# Designing a minibinder against a MarR-family regulator

A phenylalanine on a loop was the most distinctive residue of this site, an aromatic ring set beside a stretch of helical surface. It belonged to the target, a DNA-binding transcriptional regulator of the MarR family from Actinomycetes, possibly represented here by a single domain.

Target sequence: MSIKGDVMDESSSPSLLYAVKQVEQVVRARLDAVLRPHGATALQYTALTVLQHRDGMSSAELARNAFVRPQSMADLVSALESRRLVVRVKDAADRKRINVMLTDEGRAFLSACEAEVADLERTMLRDLTDHQVKVLRSALNSCRRSLA

Starting binder, 68 residues: PPPSEEFIAFLKRNHGSFGLGDFLLFLQFEEFQRERAREAETEEEREEAERELRAARTVFLDALEAAE

In silico complex, binder last:
């Protein structure tokens, strides 16, 4: 679907609306590229993030906290375990309970992806001074509030 | 306590420290609420899903602002 038609308005400088859209598109493409080389889905990453915040959940608890249907979470946990990013471990206090736990490999995977995102942001801002970055952040937040 | 309320409270407590995983979790929350609204059998269920979605969006955007 074309929001703006076929061409930009050639009679003036590009509008800031268009500039924001262009930056967003490039950022999105680069974020997608962070996960793709690792062979991970966004849902797999989301499940790992929930465990990073609170390790040791049953598959059902993980599904609820990741906002994923239980059957979908069971499949995700199996996939993560096959890649050694999580393990299933019997609970020390309740032997009938099986907890999904992050492995060191799972934590390293999350750290590597976060490092790539931090590097992406550093690249995006590399030609800006600290002052310009502060102004940019404030201006973007003001624009968001005005349009909310 | 419902996971959606805990997630919204988490957003309020942790603004300024969001990473890629928190953003992806927010997107999953949005999809969950949109499906809930789409599948709702009553107007009350649909309105609740939409209300929670709006609340989380508001808090998430405010958290991005606070991240400096």
């Amino acid at each position: 679907m074309s929001i703006k038609g076929d061409v930009m308005d050639e009679s003036s400088s590009p509008s800031l609306l268009y500039a924001v859209k262009q930056v967003e598109q490039v950022v999105r493409a680069r974020l997608d590229a962070v996960l793709r080389p690792h062979g991970a889905t966004a849902l797999q990453y989301t499940a790992l993030t929930v465990l990073q915040h609170r390790d040791g959940m049953s598959s059902a608890e993980l599904a609820r906290n990741a906002f994923v249907r239980p059957q979908s979470m069971a499949d995700l946990v199996s996939a993560l375990e096959s890649r050694r990013l999580v393990v299933r471990v019997k609970d020390a206090a309740d032997r009938k309970r099986i907890n999904v736990m992050l492995t060191d490999e799972g934590r390293a995977f999350l750290s590597a992806c976060e490092a790539e995102v931090a590097d992406l942001e550093r690249t995006m801002l590399r030609d800006l001074t600290d002052h310009q970055v502060k102004v940019l952040r404030s201006a973007l937040n003001s624009c968001r509030r005005s349009l909310a | 306590p419902p996971p959606s309320e805990e997630f919204i409270a988490f957003l309020k407590r942790n603004h300024g420290s969001f990473g890629l995983g928190d953003f992806l979790l927010f997107l999953q929350f949005e999809e969950f609420q949109r499906e809930r609204a789409r599948e709702a059998e009553t107007e009350e269920e649909r309105e609740e899903a939409e209300r929670e979605l709006r609340a989380a969006r508001t808090v998430f955007l405010d958290a991005l602002e606070a991240a400096e």

All structures and outcomes below were predicted by computation, and none was checked by experiment. In each round, a script mutated the incumbent, meaning the best design so far, and the variant was compared with it. Mutated positions always refer to the binder.

## 1. P to S at position 2

The mutation P to S at position 2 was predicted to stabilize the complex. The starting design could not be placed reliably on the target, and the new serine, in the binder's N-terminal loop, made no lasting contact. The contacts therefore did not explain the gain. S2 was carried forward.

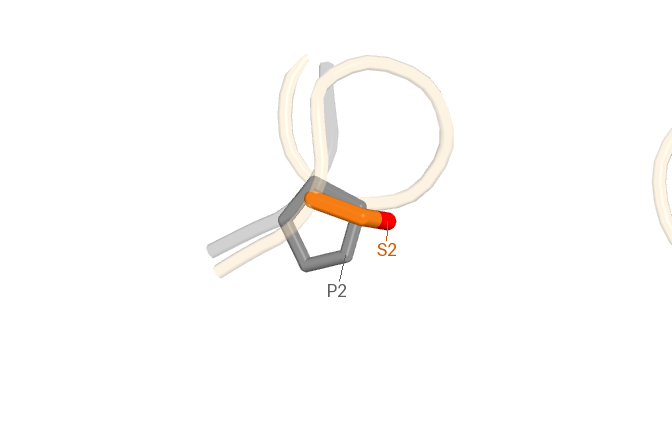
P to S at position 2, with the old side chain in gray and the new in orange; target residues, blue in the close-ups, were too distant to be drawn here. In every panel, a dashed line is a polar contact in that particular model; some don't hold up in repeat predictions, and the text doesn't count them.

## 2. L to F at position 20

For L to F at position 20, the predicted effect was strongly positive. In the binder's second helix, the leucine had rested against target Y45 and V117, with its backbone hydrogen-bonded to target E114. Phenylalanine kept these contacts and also reached target L31 and L35.

The larger ring probably filled this hydrophobic patch more completely, enough to outweigh the loss of a salt bridge between binder E65 and target R144. F20 joined the incumbent.

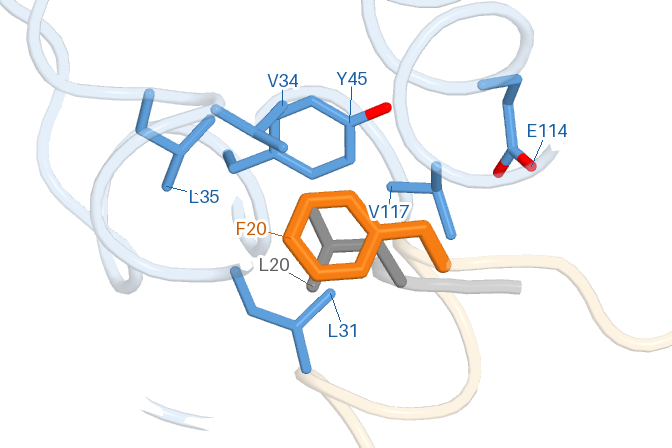
L to F at position 20, with target L31, V34, L35, Y45, E114 and V117.

## 3. Q to M at position 28

Changing Q to M at position 28 was predicted to destabilize the complex severely. The glutamine, in helix 2, had lain against target L43, F67 and V68 and hydrogen-bonded to the backbone of F67, the loop phenylalanine. With methionine, the binder had no dependable placement.

Methionine resembles glutamine in length but cannot donate a side-chain hydrogen bond, so the link to the target's backbone was a likely casualty. Q28 stayed.

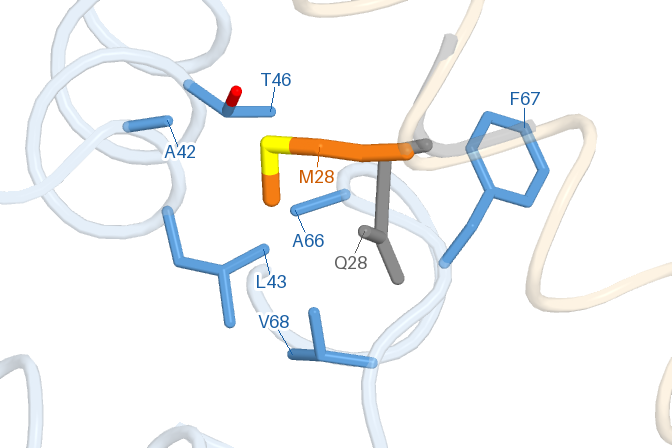
Q to M at position 28, overlaid on the earlier design's pose, with target L43, T46, F67 and V68.

## 4. F to H at position 7

The mutation F to H at position 7 had a large negative predicted effect. Binder F7, in helix 1, had leaned on target F67, and the histidine variant gave no trustworthy arrangement of the two proteins. Histidine is aromatic but smaller and more polar, which suggested that this contact needed a nonpolar ring. The incumbent was unchanged.

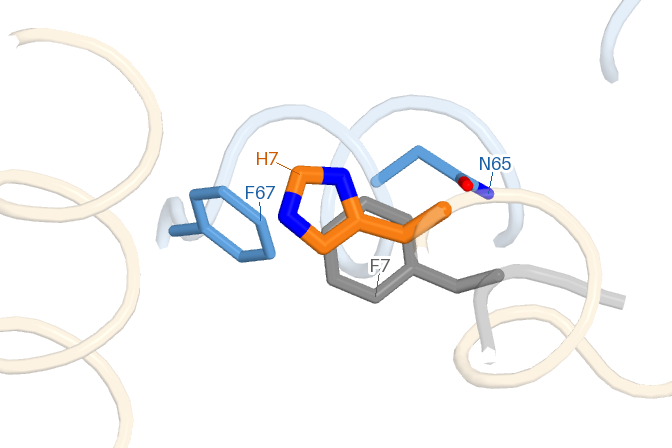
F to H at position 7, with target N65 and F67.

## 5. G to Y at position 21

With G to Y at position 21, the complex was predicted to be greatly destabilized. The glycine, in helix 2, had made a backbone hydrogen bond to target E114, whereas the variant could not be positioned with confidence. Glycine lets a backbone approach its partner closely, and there was probably no room for a tyrosine ring. G21 was retained.

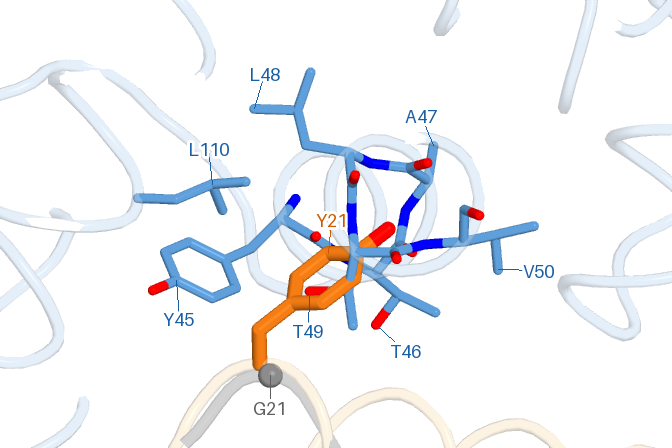
G to Y at position 21, overlaid on the earlier design's pose, with target Y45, T46, T49 and V50.

## 6. Mutations at positions 4, 25, 28 and 35

This round combined S to T at position 4, L to F at position 25, Q to H at position 28 and E to W at position 35, and the predicted effect was strongly negative.

T4, in helix 1, only grazed target F67, as the serine had. In helix 2, F25 met the same target residues as the leucine: T46, V50, A66 and F67. H28 hydrogen-bonded to the backbone of target A66 and F67 and still touched L43, but lost its packing against F67 and V68. W35 replaced a salt bridge to target R69 with simple contact. Elsewhere, binder E68 gained contacts with target R137 and N141.

The losses at positions 28 and 35 were plausible causes, but neither could be singled out. All four mutations were discarded.

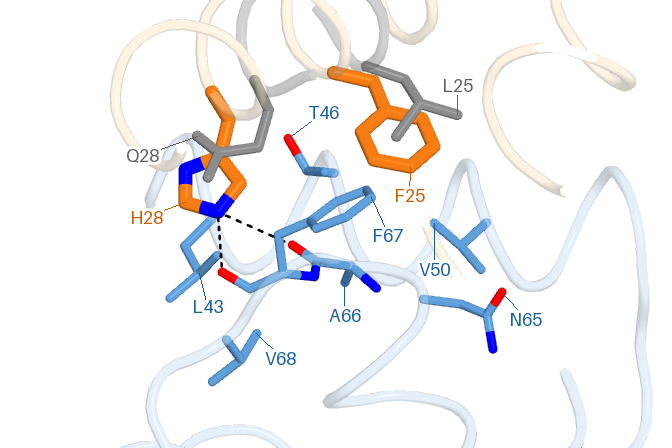
L to F at position 25 and Q to H at position 28, with target L43, T46, V50, A66, F67 and V68.

## 7. Mutations at positions 3, 27, 58 and 68

Together, P to Q at position 3, L to E at position 27, T to E at position 58 and E to Q at position 68 were predicted to stabilize the complex.

In helix 1, P3 had touched target R64, N65 and F67, while Q3 lay against R64 and hydrogen-bonded to its backbone. Position 27, in helix 2, went from no steady contact to a salt bridge with target R28. Position 58, in helix 3, remained unengaged. At the binder's C-terminus, where E68 had only brushed target R137, Q68 settled against it and hydrogen-bonded to target N141.

Binder P1 also gained a backbone hydrogen bond to target R64, and binder E6 and E65 formed salt bridges with target R64 and R144, respectively. Better polar pairing with this arginine-rich surface probably helped, although the credit belonged to the set. All four were adopted.

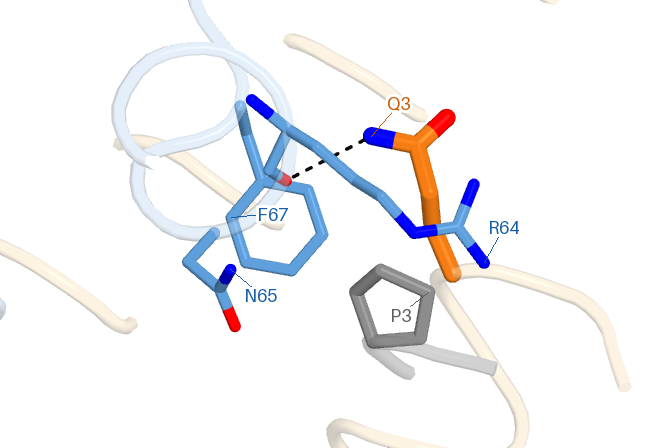
P to Q at position 3, with target R64, N65 and F67.

## 8. L to N at position 24

The predicted effect of L to N at position 24 was negative. The leucine, in helix 2, had nestled against target A42 and Y45, but asparagine only skimmed target Y45 and T46. A polar side chain apparently covered this nonpolar spot poorly, and a new contact between binder Q3 and target F67 did not compensate. L24 remained.

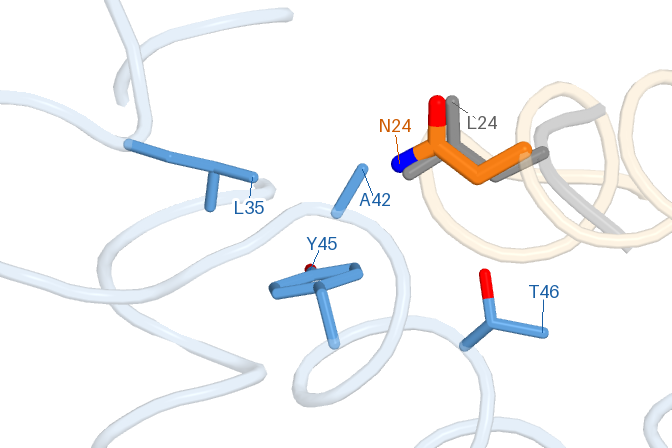
L to N at position 24, with target L35, A42, Y45 and T46.

## 9. L to M at position 25

Substituting L to M at position 25 was predicted to destabilize the complex. Methionine kept target T46 and V50 and added T49, but gave up A66 and F67. Binder Q3 and N14 gained contacts with target F67 and H53, respectively. Leucine's branched shape seemed better suited to spanning the target's helix and loop, and it was kept.

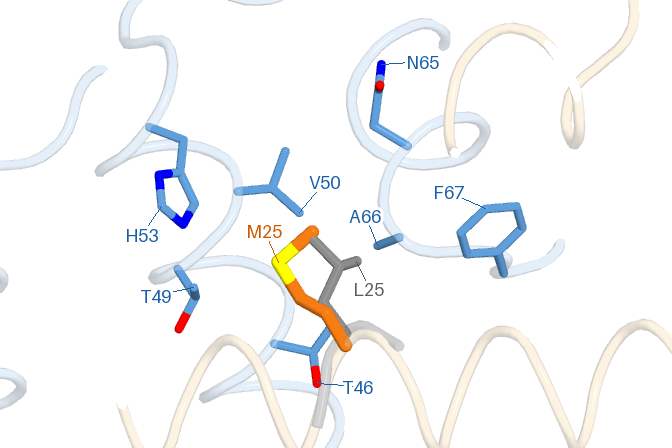
L to M at position 25, with target T46, T49, V50, A66 and F67.

## 10. F to Y at position 32

The mutation F to Y at position 32 was predicted to leave stability essentially unchanged. Either ring, projecting from helix 2, rested on target F67, and the added hydroxyl found no partner on the target. The incumbent kept F32.

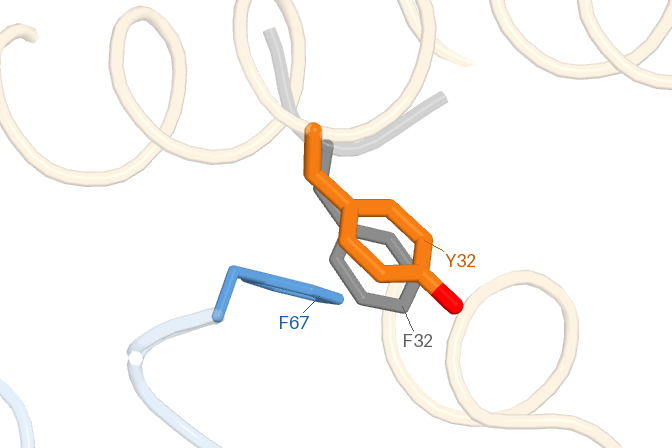
F to Y at position 32, with target F67.

## 11. Mutations at positions 24, 25 and 28

Combining L to F at position 24, L to I at position 25 and Q to M at position 28 had a large negative predicted effect. The original residues had formed a strip along helix 2, running from target A42 and Y45 to the F67 loop. The variant had no reliable pose.

Methionine at position 28 had been this damaging alone in round 3, so the result said little about the other two mutations. None was kept.

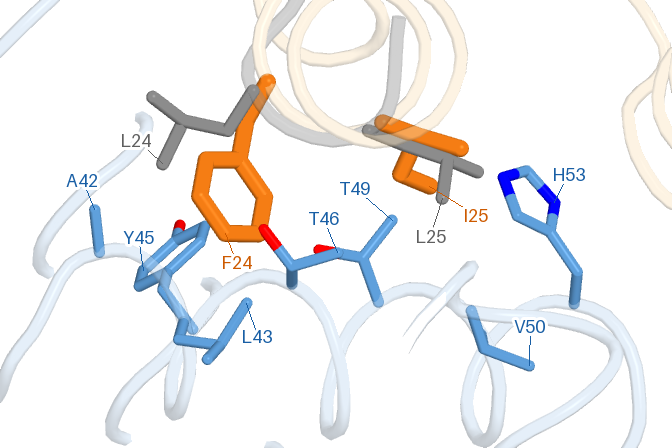
L to I at position 25 and L to F at position 24, overlaid on the earlier design's pose, with target A42, Y45, T46, T49 and V50.

## 12. D to E at position 22

A change of D to E at position 22 was predicted to stabilize the complex. Both residues, in helix 2, hydrogen-bonded to target H53, although glutamate also came near the like charge of target E114. Binder N14 gained packing and a hydrogen bond with target H53, and binder Q3 reached target F67.

The extra methylene may have allowed a better arrangement around the histidine, offsetting any repulsion. E22 was carried forward.

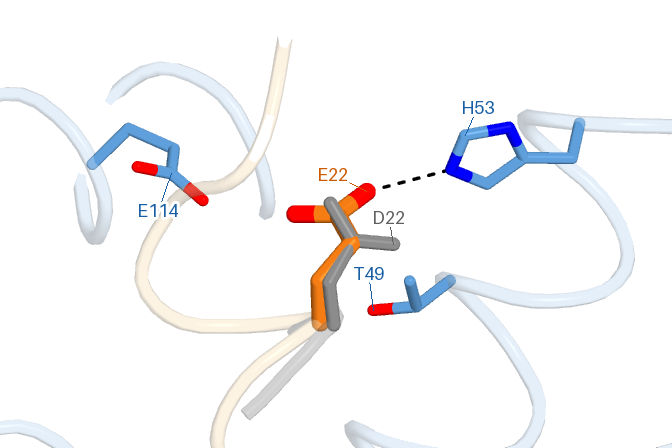
D to E at position 22, with target T49, H53 and E114.

## 13. Q to T at position 3

For Q to T at position 3, the predicted effect was negative. Threonine still touched target R64 and F67 but lost the hydrogen bond to the R64 backbone, probably because it was too short. Q3 stayed, and this single mutation supported a role for it that round 7 could not isolate.

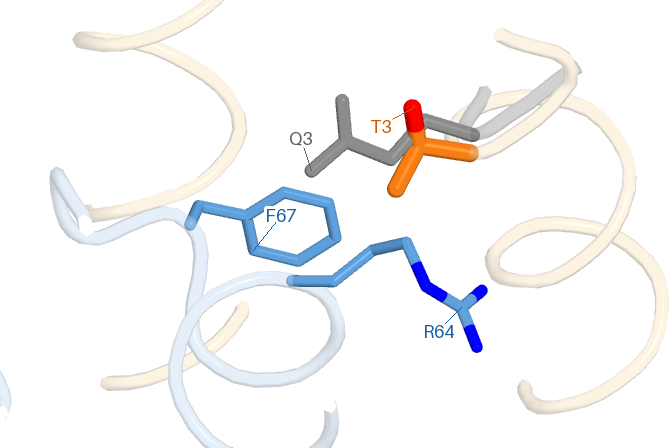
Q to T at position 3, with target R64 and F67.

## 14. Q to W at position 28

The mutation Q to W at position 28 was predicted to destabilize the complex sharply. Tryptophan kept the glutamine's contacts with target L43 and F67, including the backbone hydrogen bond, and added another to the backbone of target A66.

The losses lay elsewhere: binder G21 lost its hydrogen bond to target E114, binder F23 left target R28, and binder L25 left target F67. The bulky indole may have levered helix 2 out of position. Taken with the methionine and histidine variants, this suggested a need for a side chain both slender and polar. Q28 was retained.

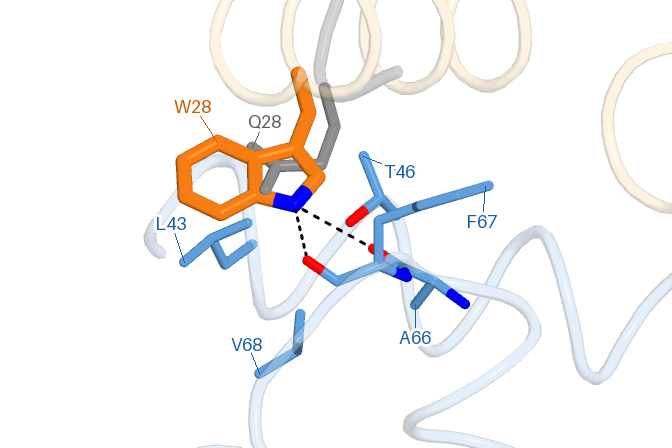
Q to W at position 28, with target L43, T46, A66, F67 and V68.

## 15. L to F at position 24

On its own, L to F at position 24 had a negative predicted effect. The leucine had touched target Y45 in this incumbent, and phenylalanine extended to target L35 and A42, while binder F20 gained target C113. However, binder G21 lost its hydrogen bond to target E114.

More contact had evidently not meant a better fit. Since asparagine had also fared worse, the position seemed to suit a medium-sized nonpolar residue. L24 stayed.

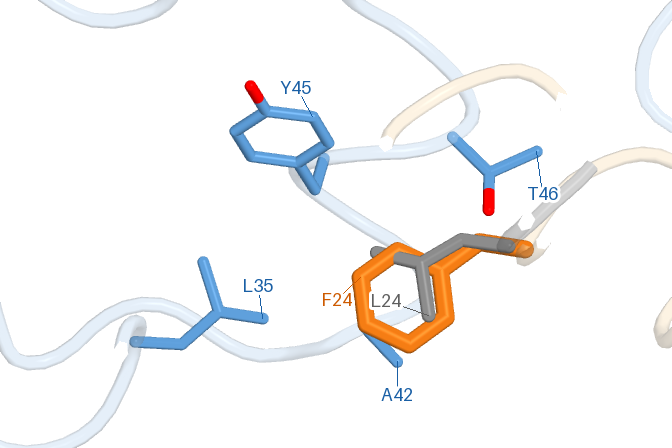
L to F at position 24, with target L35, A42, Y45 and T46.

## 16. Mutations at positions 6, 22, 25 and 65

The set of E to D at position 6, E to Q at position 22, L to R at position 25 and E to H at position 65 was predicted to destabilize the complex greatly. No credible placement emerged.

In the incumbent, E6 had paired with target R64, E22 with target H53, and E65 with target R144 and R145, while L25 had occupied a largely nonpolar patch. Burying an arginine there or removing the charge at position 65 could each have been costly, but their effects could not be separated. The set was dropped.

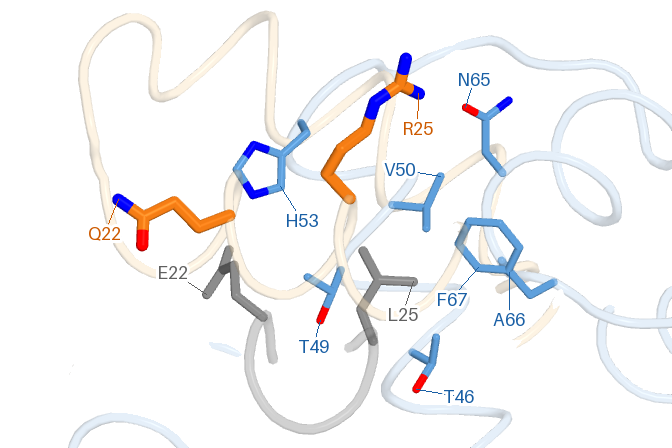
L to R at position 25 and E to Q at position 22, overlaid on the earlier design's pose, with target T46, V50, H53, A66 and F67.

## 17. Mutations at positions 15, 56 and 61

With H to A at position 15, A to V at position 56 and L to F at position 61, the predicted effect was positive. Position 15, in a loop, and position 56, in helix 3, made no steady target contact before or after. Position 61, also in helix 3, lay against target R144 in both designs.

An aromatic ring can interact favorably with arginine, but the contacts did not show which mutation helped. All three entered the incumbent.

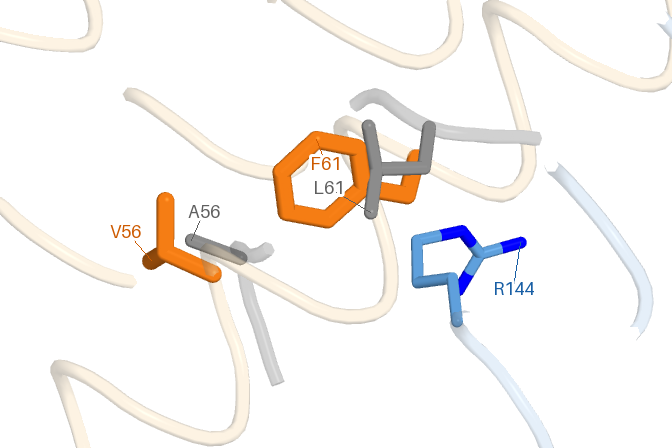
L to F at position 61 and A to V at position 56, with target R144.

## 18. F to Y at position 32

Tried on the updated incumbent, F to Y at position 32 had a neutral predicted effect. Both rings again lay against target F67, suggesting that the hydroxyl was tolerated but added nothing. F32 remained.

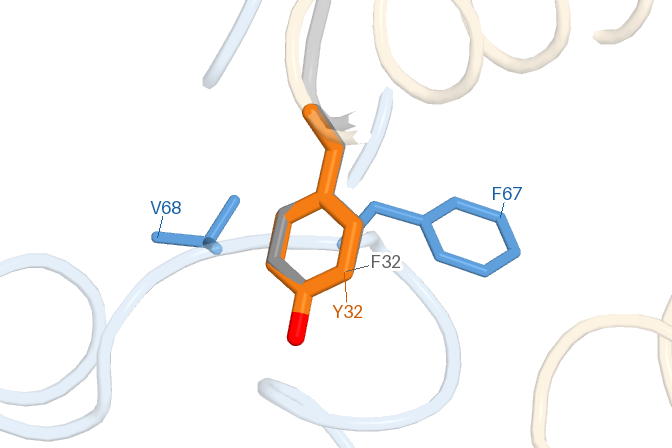
F to Y at position 32, with target F67 and V68.

## The best design

The incumbent from round 17 was the best overall. It was predicted to form a far more stable complex than the starting design, with a confidently modelled interface. It carried the new residues S2, Q3, A15, F20, E22, E27, V56, E58, F61 and Q68.

Final binder: PSQSEEFIAFLKRNAGSFGFGEFLLFEQFEEFQRERAREAETEEEREEAERELRAVREVFFDALEAAQ

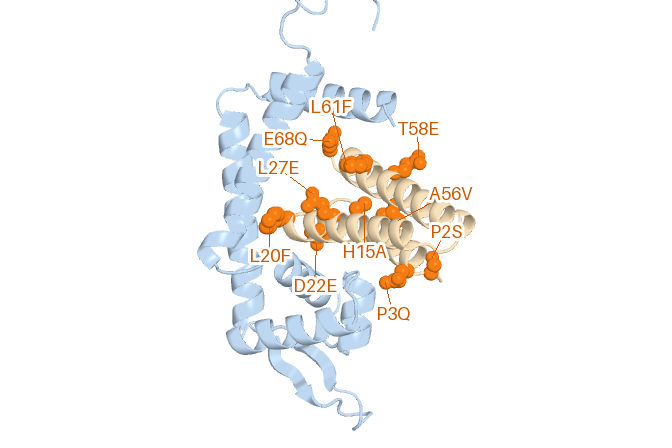
The whole final complex, with the target in pale blue, the binder in pale orange and the side chains that differ from the start as orange spheres.

## What the target wanted from a binder

The predictions favored an interface carried mainly by helix 2. Binder position 20 suited a large nonpolar ring against target L31, V34, L35, Y45 and V117. Position 21 suited glycine, with its backbone near target E114, and positions 24 and 25 suited leucine. Around target F67, the favored design placed phenylalanines at positions 7, 29 and 32, with tyrosine about as good at 32, and a glutamine at 28 to hydrogen-bond to the loop's backbone.

Around this core, the predictions favored polar residues with enough reach: binder Q3 for the backbone of target R64, and binder E22 for target H53. Acidic binder residues met the target's arginines, E6 with R64, E27 with R28, E35 and E39 with R69, and D62 and E65 with the R144–R145 pair, although none of these salt bridges was tested alone.

The predictions weighed against bulky rings at positions 21, 24 and 28, polar replacements at 7 and 24, methionine at 25 and 28, and a shorter side chain at 3. Added bulk was favored where it appeared to fill space, as at position 20, and disfavored where it cost the backbone hydrogen bond between binder G21 and target E114.